# Designing an antibody Fv against UPF0291 protein B5F36_10735

The target, UPF0291 protein B5F36_10735 from Eubacteriales: MTEEKIRRISQLAQKSRTAAGLTEEEKAEQAALRREYIDAMKQSLKAQLDNTVVIDPDGKPRRLHPRS

The starting antibody Fv: VH: EVQLVQSGAEVKKPGSSVKVSCKASGGDFFILMHSWVRQAPGQGLEWMGVIFLIAERTDYAQKFQGRVTITADESTSTAYMELSSLRSEDTAVYYCARPASHGSPTILAYWGQGTLVTVSS VL: NFMLTQPHSVSESPGKTVTISCTRSSGSISGYFVQWYQQRPGSAPTTVIYRNSNRSSGVPDRFSGSIDSSSNSASLTISGLKTEDEADYYCQSFDIDTMRYVFGGGTKLTVL

A model of the two together, with the target as the first chain:
Amino acid sequence: MTEEKIRRISQLAQKSRTAAGLTEEEKAEQAALRREYIDAMKQSLKAQLDNTVVIDPDGKPRRLHPRS
Amino acid sequence: EVQLVQSGAEVKKPGSSVKVSCKASGGDFFILMHSWVRQAPGQGLEWMGVIFLIAERTDYAQKFQGRVTITADESTSTAYMELSSLRSEDTAVYYCARPASHGSPTILAYWGQGTLVTVSS
Amino acid sequence: NFMLTQPHSVSESPGKTVTISCTRSSGSISGYFVQWYQQRPGSAPTTVIYRNSNRSSGVPDRFSGSIDSSSNSASLTISGLKTEDEADYYCQSFDIDTMRYVFGGGTKLTVL
Repeated sequence: MTEEKIRRISQLAQKSRTAAGLTEEEKAEQAALRREYIDAMKQSLKAQLDNTVVIDPDGKPRRLHPRS
Repeated sequence: EVQLVQSGAEVKKPGSSVKVSCKASGGDFFILMHSWVRQAPGQGLEWMGVIFLIAERTDYAQKFQGRVTITADESTSTAYMELSSLRSEDTAVYYCARPASHGSPTILAYWGQGTLVTVSS
Repeated sequence: NFMLTQPHSVSESPGKTVTISCTRSSGSISGYFVQWYQQRPGSAPTTVIYRNSNRSSGVPDRFSGSIDSSSNSASLTISGLKTEDEADYYCQSFDIDTMRYVFGGGTKLTVL
């Protein structure tokens, strides 16, 4: 999820509060960007978990999650 | 500087409602999740729900479903938690809390000072 | 949906080591990050451990967090126990599928 897309979501939210509101195209864009934001957050958290390394009691490193 | 400043203590009668506010500073109000957590005297932390404006999403703990309403006013960067049909067991300190950043949503890094709500007849 | 179970209280003497457990009821403890919070009387909680084992800024290195997949639990370990460590401690996890924060019941640490 890029900074540009995050900024665009913010711009659409601000515009939605104006008297003019959003066009149907802008509403569709907003919905798509919101879905992308949530999916990106979920993927980021999964990647963080998949790349987590812990030290076992014997001093050896291991991944928190085994790779499948 | 991130600060979460909550409204003052309230004394309520059973059956009434309370609405607690939480004004956030430090930016990013729209892109961050804002949670409400309560703590009854001598008891543990109890997550109540979250508002996530960028995703147009609000989620509530099952225990509070139907009694709690969480809203926000983007223009003032203020979140609200309203609890209805108050009972004496709702006497608690109510906290708002949020993550440090959108990249670390799992960690409640910033907490408000807490709002004591006392429900007594 | 899952619960996090902590002992209600633990106590130990200054200079000793204490471990506070946090057992997940369903699903793997490794499925989501575990945070630990410290709460002193009259104050809001503060984060001491995040993402299972990372210390928050200013937290002494005698605080550590770990994961034990065999018991399906997380642990907070405090070595070299000091009287200032007397507080309530909460584990917490975030369920990304339901967008919910789940707290453990809390543990009162008494330093005798």

The site is mostly helical. The heavy chain covers target I9, S10 and A13, along with the stretch from R34 to L45. The light chain continues from target M41 to L49 and reaches a loop at L64 and H65. Residues are numbered sequentially along each chain.

All structures here are computed, so every effect on binding is a prediction rather than a measurement. Each design is compared with the parent sequence, the best one so far.

1. Heavy-chain H102Y/P105L with light-chain S30V is predicted to be harmless but no improvement, so the parent sequence stays. In CDR-H3, Y102 packs against target Y37, which histidine only grazes, while L105 keeps target M41 and loses L45. These effects may cancel. Light-chain V30 retains serine's contact with target L64 and its backbone hydrogen bond to H65.

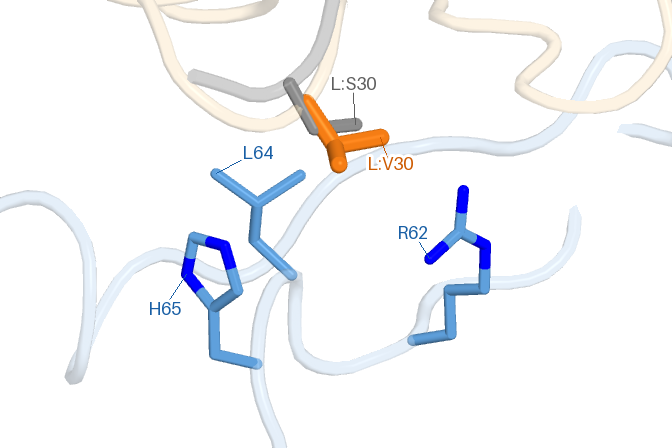
Light-chain S30V beside target R62, L64 and H65, with the old side chain gray, the new one orange and target residues blue. The close-ups each come from a single predicted structure, whose polar contacts are dashed; the text goes by what most predictions agree on, which may be fewer bonds.

2. Light-chain G31S is predicted to be helpful and is carried forward. This CDR-L1 residue only brushes target L49 as glycine, and L49 and H65 as serine, so contacts explain little. Serine allows fewer backbone conformations and may steady the loop.

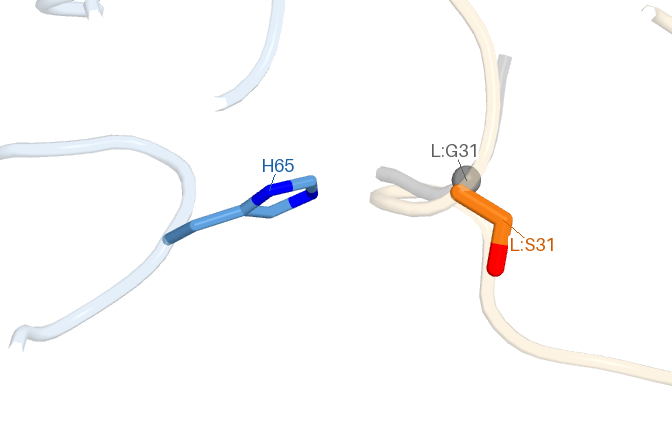
Light-chain G31S near target H65.

3. Heavy-chain E56D with light-chain S30T/N52F is expected to be a stronger binder and becomes the parent sequence. The shorter D56 in CDR-H2 keeps the salt bridge to target R34, and light-chain T30 preserves the contacts with target L64 and H65. In CDR-L2, position 52 shifts from target V54 to L64, while light-chain F33 loses target T52. An aromatic ring against leucine is a plausible source of the gain, but no single change can be credited.

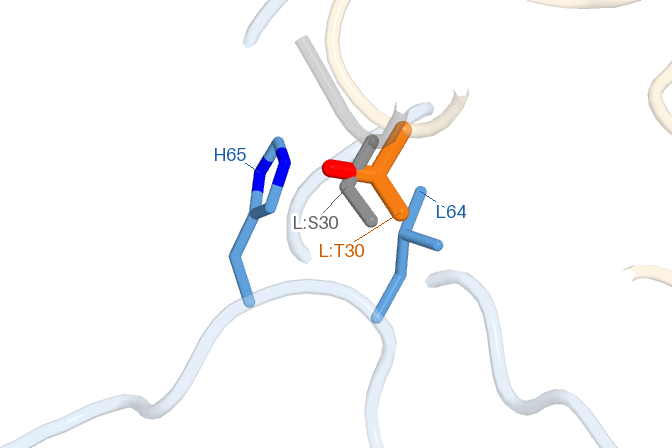
Light-chain S30T beside target L64 and H65.

4. Heavy-chain F30S with light-chain T30F is predicted to be harmful and is dropped. In CDR-H1, phenylalanine lies across target I9, S10 and A13, whereas serine makes no lasting contact. Light-chain F30 rests on target R62 and L64 but gives up the backbone hydrogen bond to H65. Either loss could outweigh the packing gained elsewhere on the light chain.

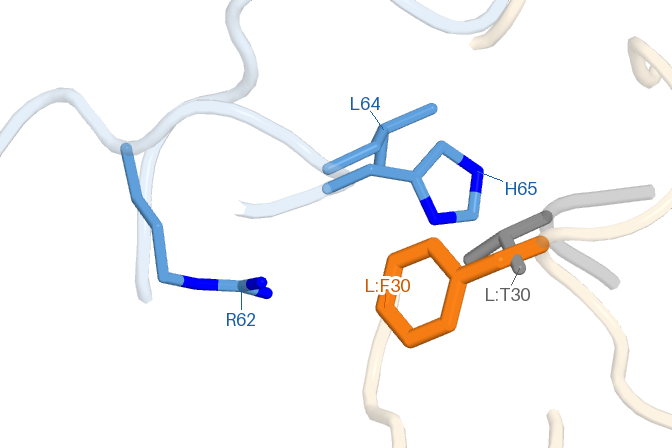
Light-chain T30F with target R62, L64 and H65.

5. Light-chain I96N is predicted to be harmless, and the parent sequence stands. The CDR-L3 isoleucine touches target M41, K42 and L45, while the polar asparagine keeps only L45. Neighbors may compensate: light-chain D97 gains a backbone hydrogen bond to target K42, and light-chain M99 reaches target I38.

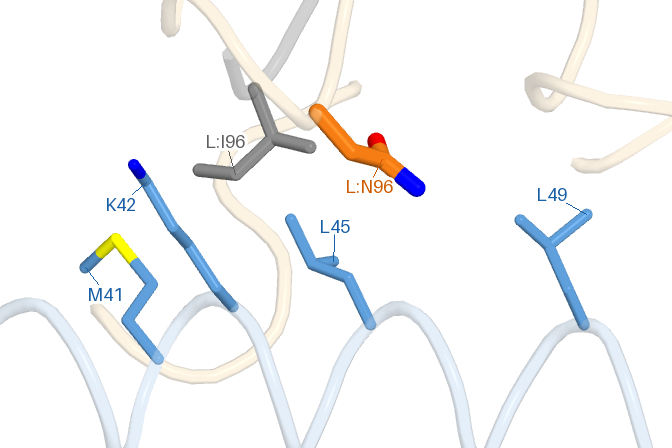
Light-chain I96N among target M41, K42, L45 and L49.

6. With light-chain F33R/I96Y, the design is expected to be a weaker binder and is set aside. R33 in CDR-L1 keeps the packing on target Q48 and L49 and adds a hydrogen bond to Q48, while light-chain Y96 spreads over target K42, L45, K46 and L49. However, heavy-chain G103 loses its backbone hydrogen bond to target Q48, and heavy-chain T106 leaves target L45. The longer side chains may gain their contacts at CDR-H3's expense.

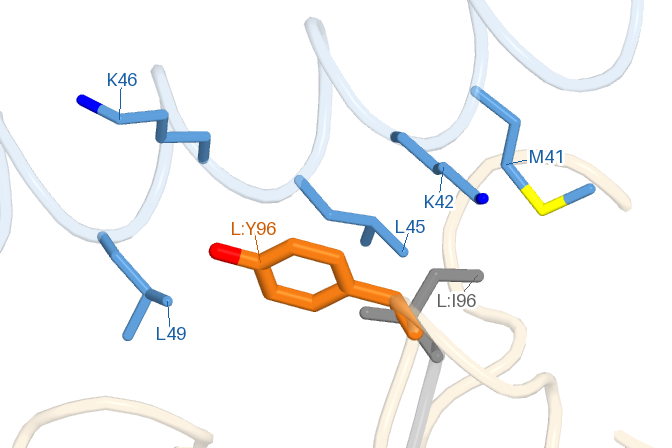
Light-chain I96Y with target M41, K42, L45, K46 and L49.

7. Heavy-chain I54G with light-chain S31R is predicted to be harmful, and neither change is kept. In CDR-H2, isoleucine packs against target I9 and Y37 and makes a backbone hydrogen bond to R34; glycine hardly reaches any of them. Light-chain R31 skims target L49 just as serine does, so the missing hydrophobic side chain is the likelier cause.

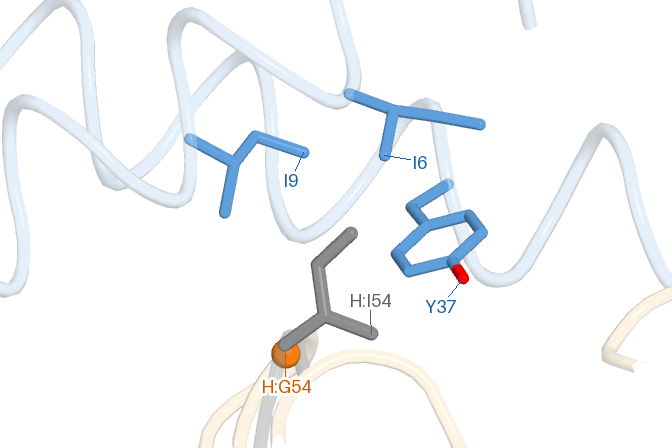
Heavy-chain I54G beside target I6, I9 and Y37.

8. Heavy-chain F52L is predicted to be helpful and joins the parent sequence. Phenylalanine in this CDR-H2 position contacts target Y37, I38 and M41, but leucine keeps only Y37. Heavy-chain I54 also loses its backbone hydrogen bond to target R34. The contacts do not explain the gain, though a smaller hydrophobic side chain might fit with less strain.

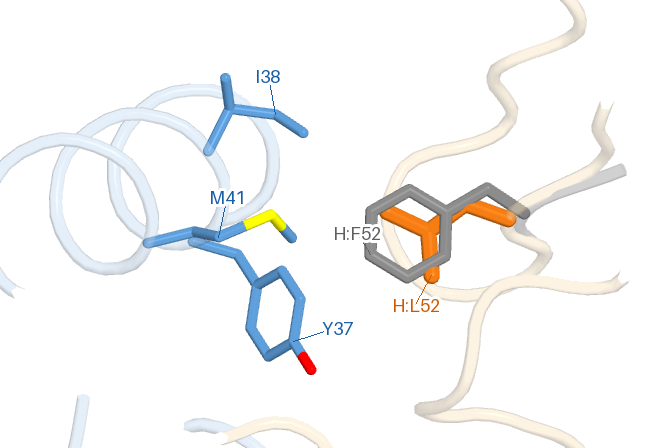
Heavy-chain F52L with target Y37, I38 and M41.

9. Light-chain F33L is predicted to be harmless, without earning a place in the parent sequence. Leucine holds target Q48 and L49 but lets go of T52, and light-chain F52 picks up target L49. An aromatic ring seems unnecessary at light-chain position 33.

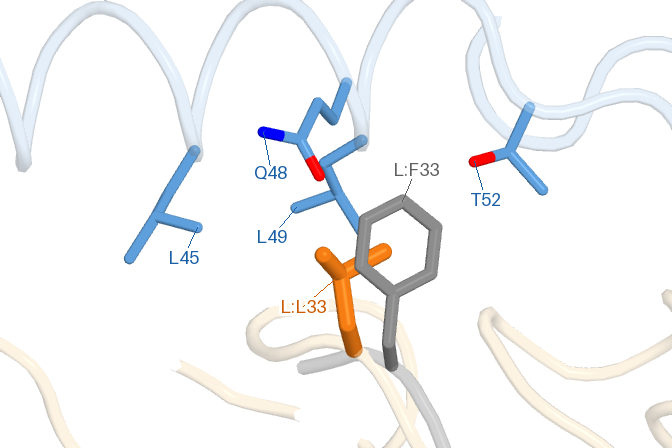
Light-chain F33L near target L45, Q48, L49 and T52.

10. Combining heavy-chain L52Y/I54Y with light-chain Y32V is expected to give a much weaker binder, so the parent sequence stays. Heavy-chain Y52 has no stable contact, while Y54 keeps target Y37 but trades I6 and I9 for I38. Light-chain position 32 remains peripheral. Contacts shift farther away too: heavy-chain P105 and light-chain F94 both lose target L45, and light-chain I67 gains a backbone hydrogen bond with target I55. Two bulky tyrosines in CDR-H2 may alter how the whole Fv sits.

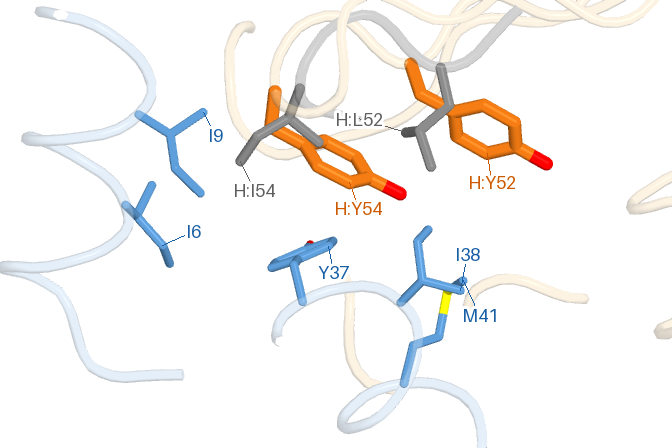
Heavy-chain L52Y/I54Y with target I6, I9, Y37, I38 and M41.

11. Light-chain S53D is predicted to be harmless and is not carried forward. The CDR-L2 serine has no consistent partner, whereas aspartate lies against target V54 and hydrogen-bonds to the backbone of I55. The cost of stripping water from a charged group may offset these new contacts with the strand.

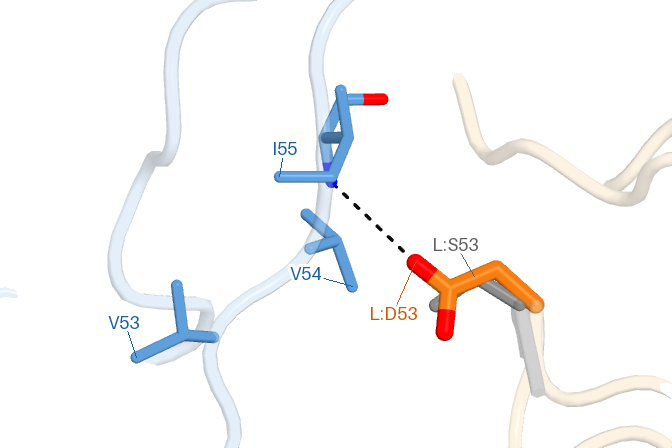
Light-chain S53D beside target V53, V54 and I55.

12. Heavy-chain I31V is expected to bind about as well as the parent sequence, which is retained. Both CDR-H1 residues hydrogen-bond to target Y37 through the backbone, so a slightly shorter side chain probably matters little.

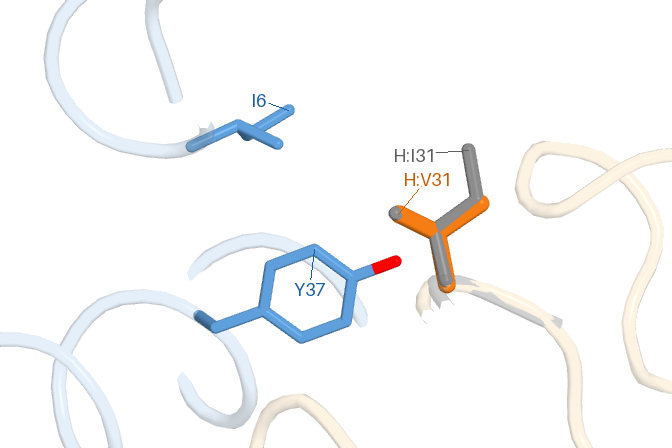
Heavy-chain I31V near target I6 and Y37.

13. Heavy-chain H102R with light-chain Y32D is expected to be a stronger binder, and both changes are kept. Where histidine only grazes target Y37, the long, positive arginine forms a salt bridge with target E3. Light-chain D32, like the tyrosine, scarcely meets target L49, but light-chain F52 gains packing there, and light-chain D97 and M99 engage target K42. The salt bridge is an appealing explanation, although neither change is tested alone.

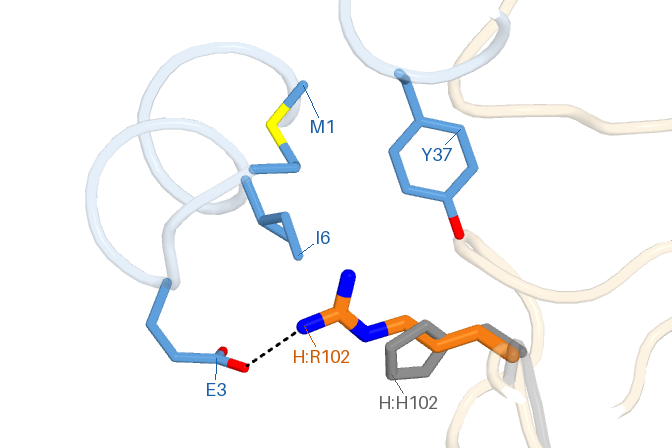
Heavy-chain H102R with target M1, E3, I6 and Y37.

14. Heavy-chain I54R/T106A with light-chain S31K is predicted to be very harmful and is discarded. Heavy-chain R54 keeps target I9 and Y37 and hydrogen-bonds to S10, but loses I6. Meanwhile heavy-chain F30 comes off target I9, S10 and A13, suggesting that arginine crowds it out. Heavy-chain A106 loses threonine's contact with target L45, which may add to the cost, and light-chain K31 stays at the margin.

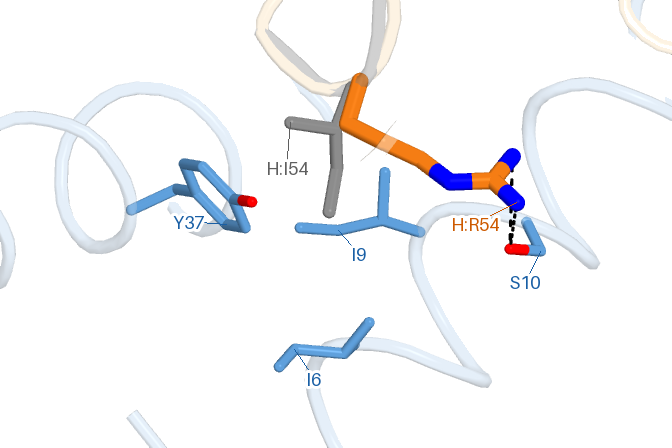
Heavy-chain I54R beside target I6, I9, S10 and Y37.

15. Heavy-chain G103R is predicted to be harmless, leaving the parent sequence unchanged. The backbone hydrogen bond from this CDR-H3 position to target Q48 survives. Heavy-chain R102 loses its salt bridge to target E3 at no clear cost, a reason for caution in crediting that bridge for design 13.

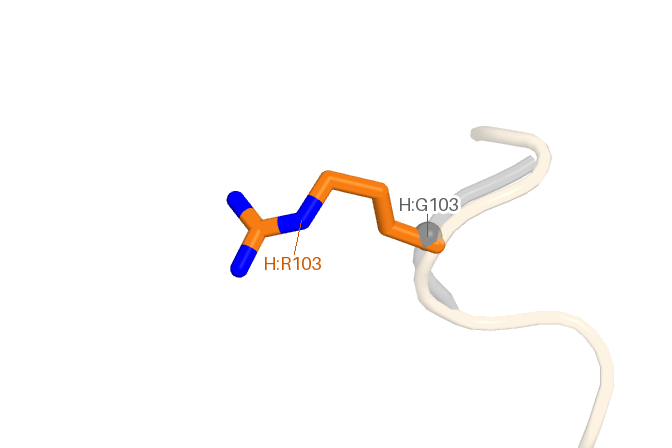
Heavy-chain G103R, with no target residue near enough to draw.

Design 13 is the best overall and is expected to be a far stronger binder than the start, with a confidently modeled interface. It carries heavy-chain F52L/E56D/H102R and light-chain S30T/G31S/Y32D/N52F.

Its sequence: VH: EVQLVQSGAEVKKPGSSVKVSCKASGGDFFILMHSWVRQAPGQGLEWMGVILLIADRTDYAQKFQGRVTITADESTSTAYMELSSLRSEDTAVYYCARPASRGSPTILAYWGQGTLVTVSS VL: NFMLTQPHSVSESPGKTVTISCTRSSGSITSDFVQWYQQRPGSAPTTVIYRFSNRSSGVPDRFSGSIDSSSNSASLTISGLKTEDEADYYCQSFDIDTMRYVFGGGTKLTVL

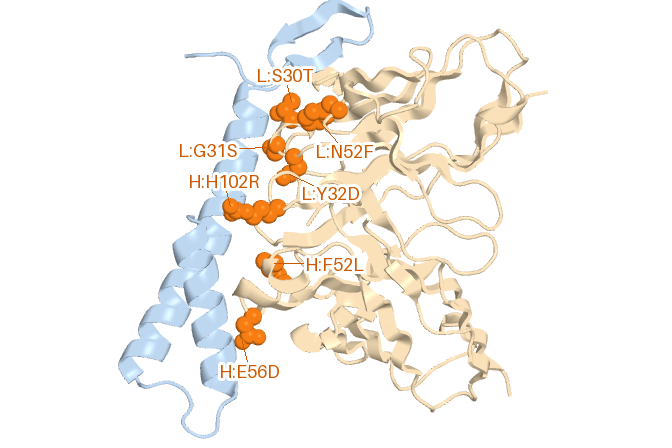
The final complex, with the target pale blue, the binder pale orange and side chains that differ from the start as orange spheres.

Against this target, the predictions favor well-fitted hydrophobic side chains along the helices. On the heavy chain, that means an aromatic F30 over target I9, S10 and A13, an aliphatic I54 against target I6, I9 and Y37, and leucine in preference to phenylalanine at 52. Heavy-chain P105 and T106 cover target L45. An acid at heavy-chain 56 complements target R34, and arginine at 102 can reach target E3, though the value of that pairing is uncertain.

On the light chain, the favored design has serine at 31, phenylalanine at 52 against target L49, V54 and L64, and a small residue at 30 that preserves the backbone hydrogen bond to target H65. Light-chain 33 accepts phenylalanine or leucine over target Q48 and L49, and light-chain 96 tolerates isoleucine or asparagine.

The predictions disfavor designs that strip heavy-chain F30 of its packing, put glycine, tyrosine or arginine at heavy-chain 54, or add light-chain bulk while loosening CDR-H3. Each warning rests on combined changes, but together they suggest that preserving the existing fit matters more than adding contacts.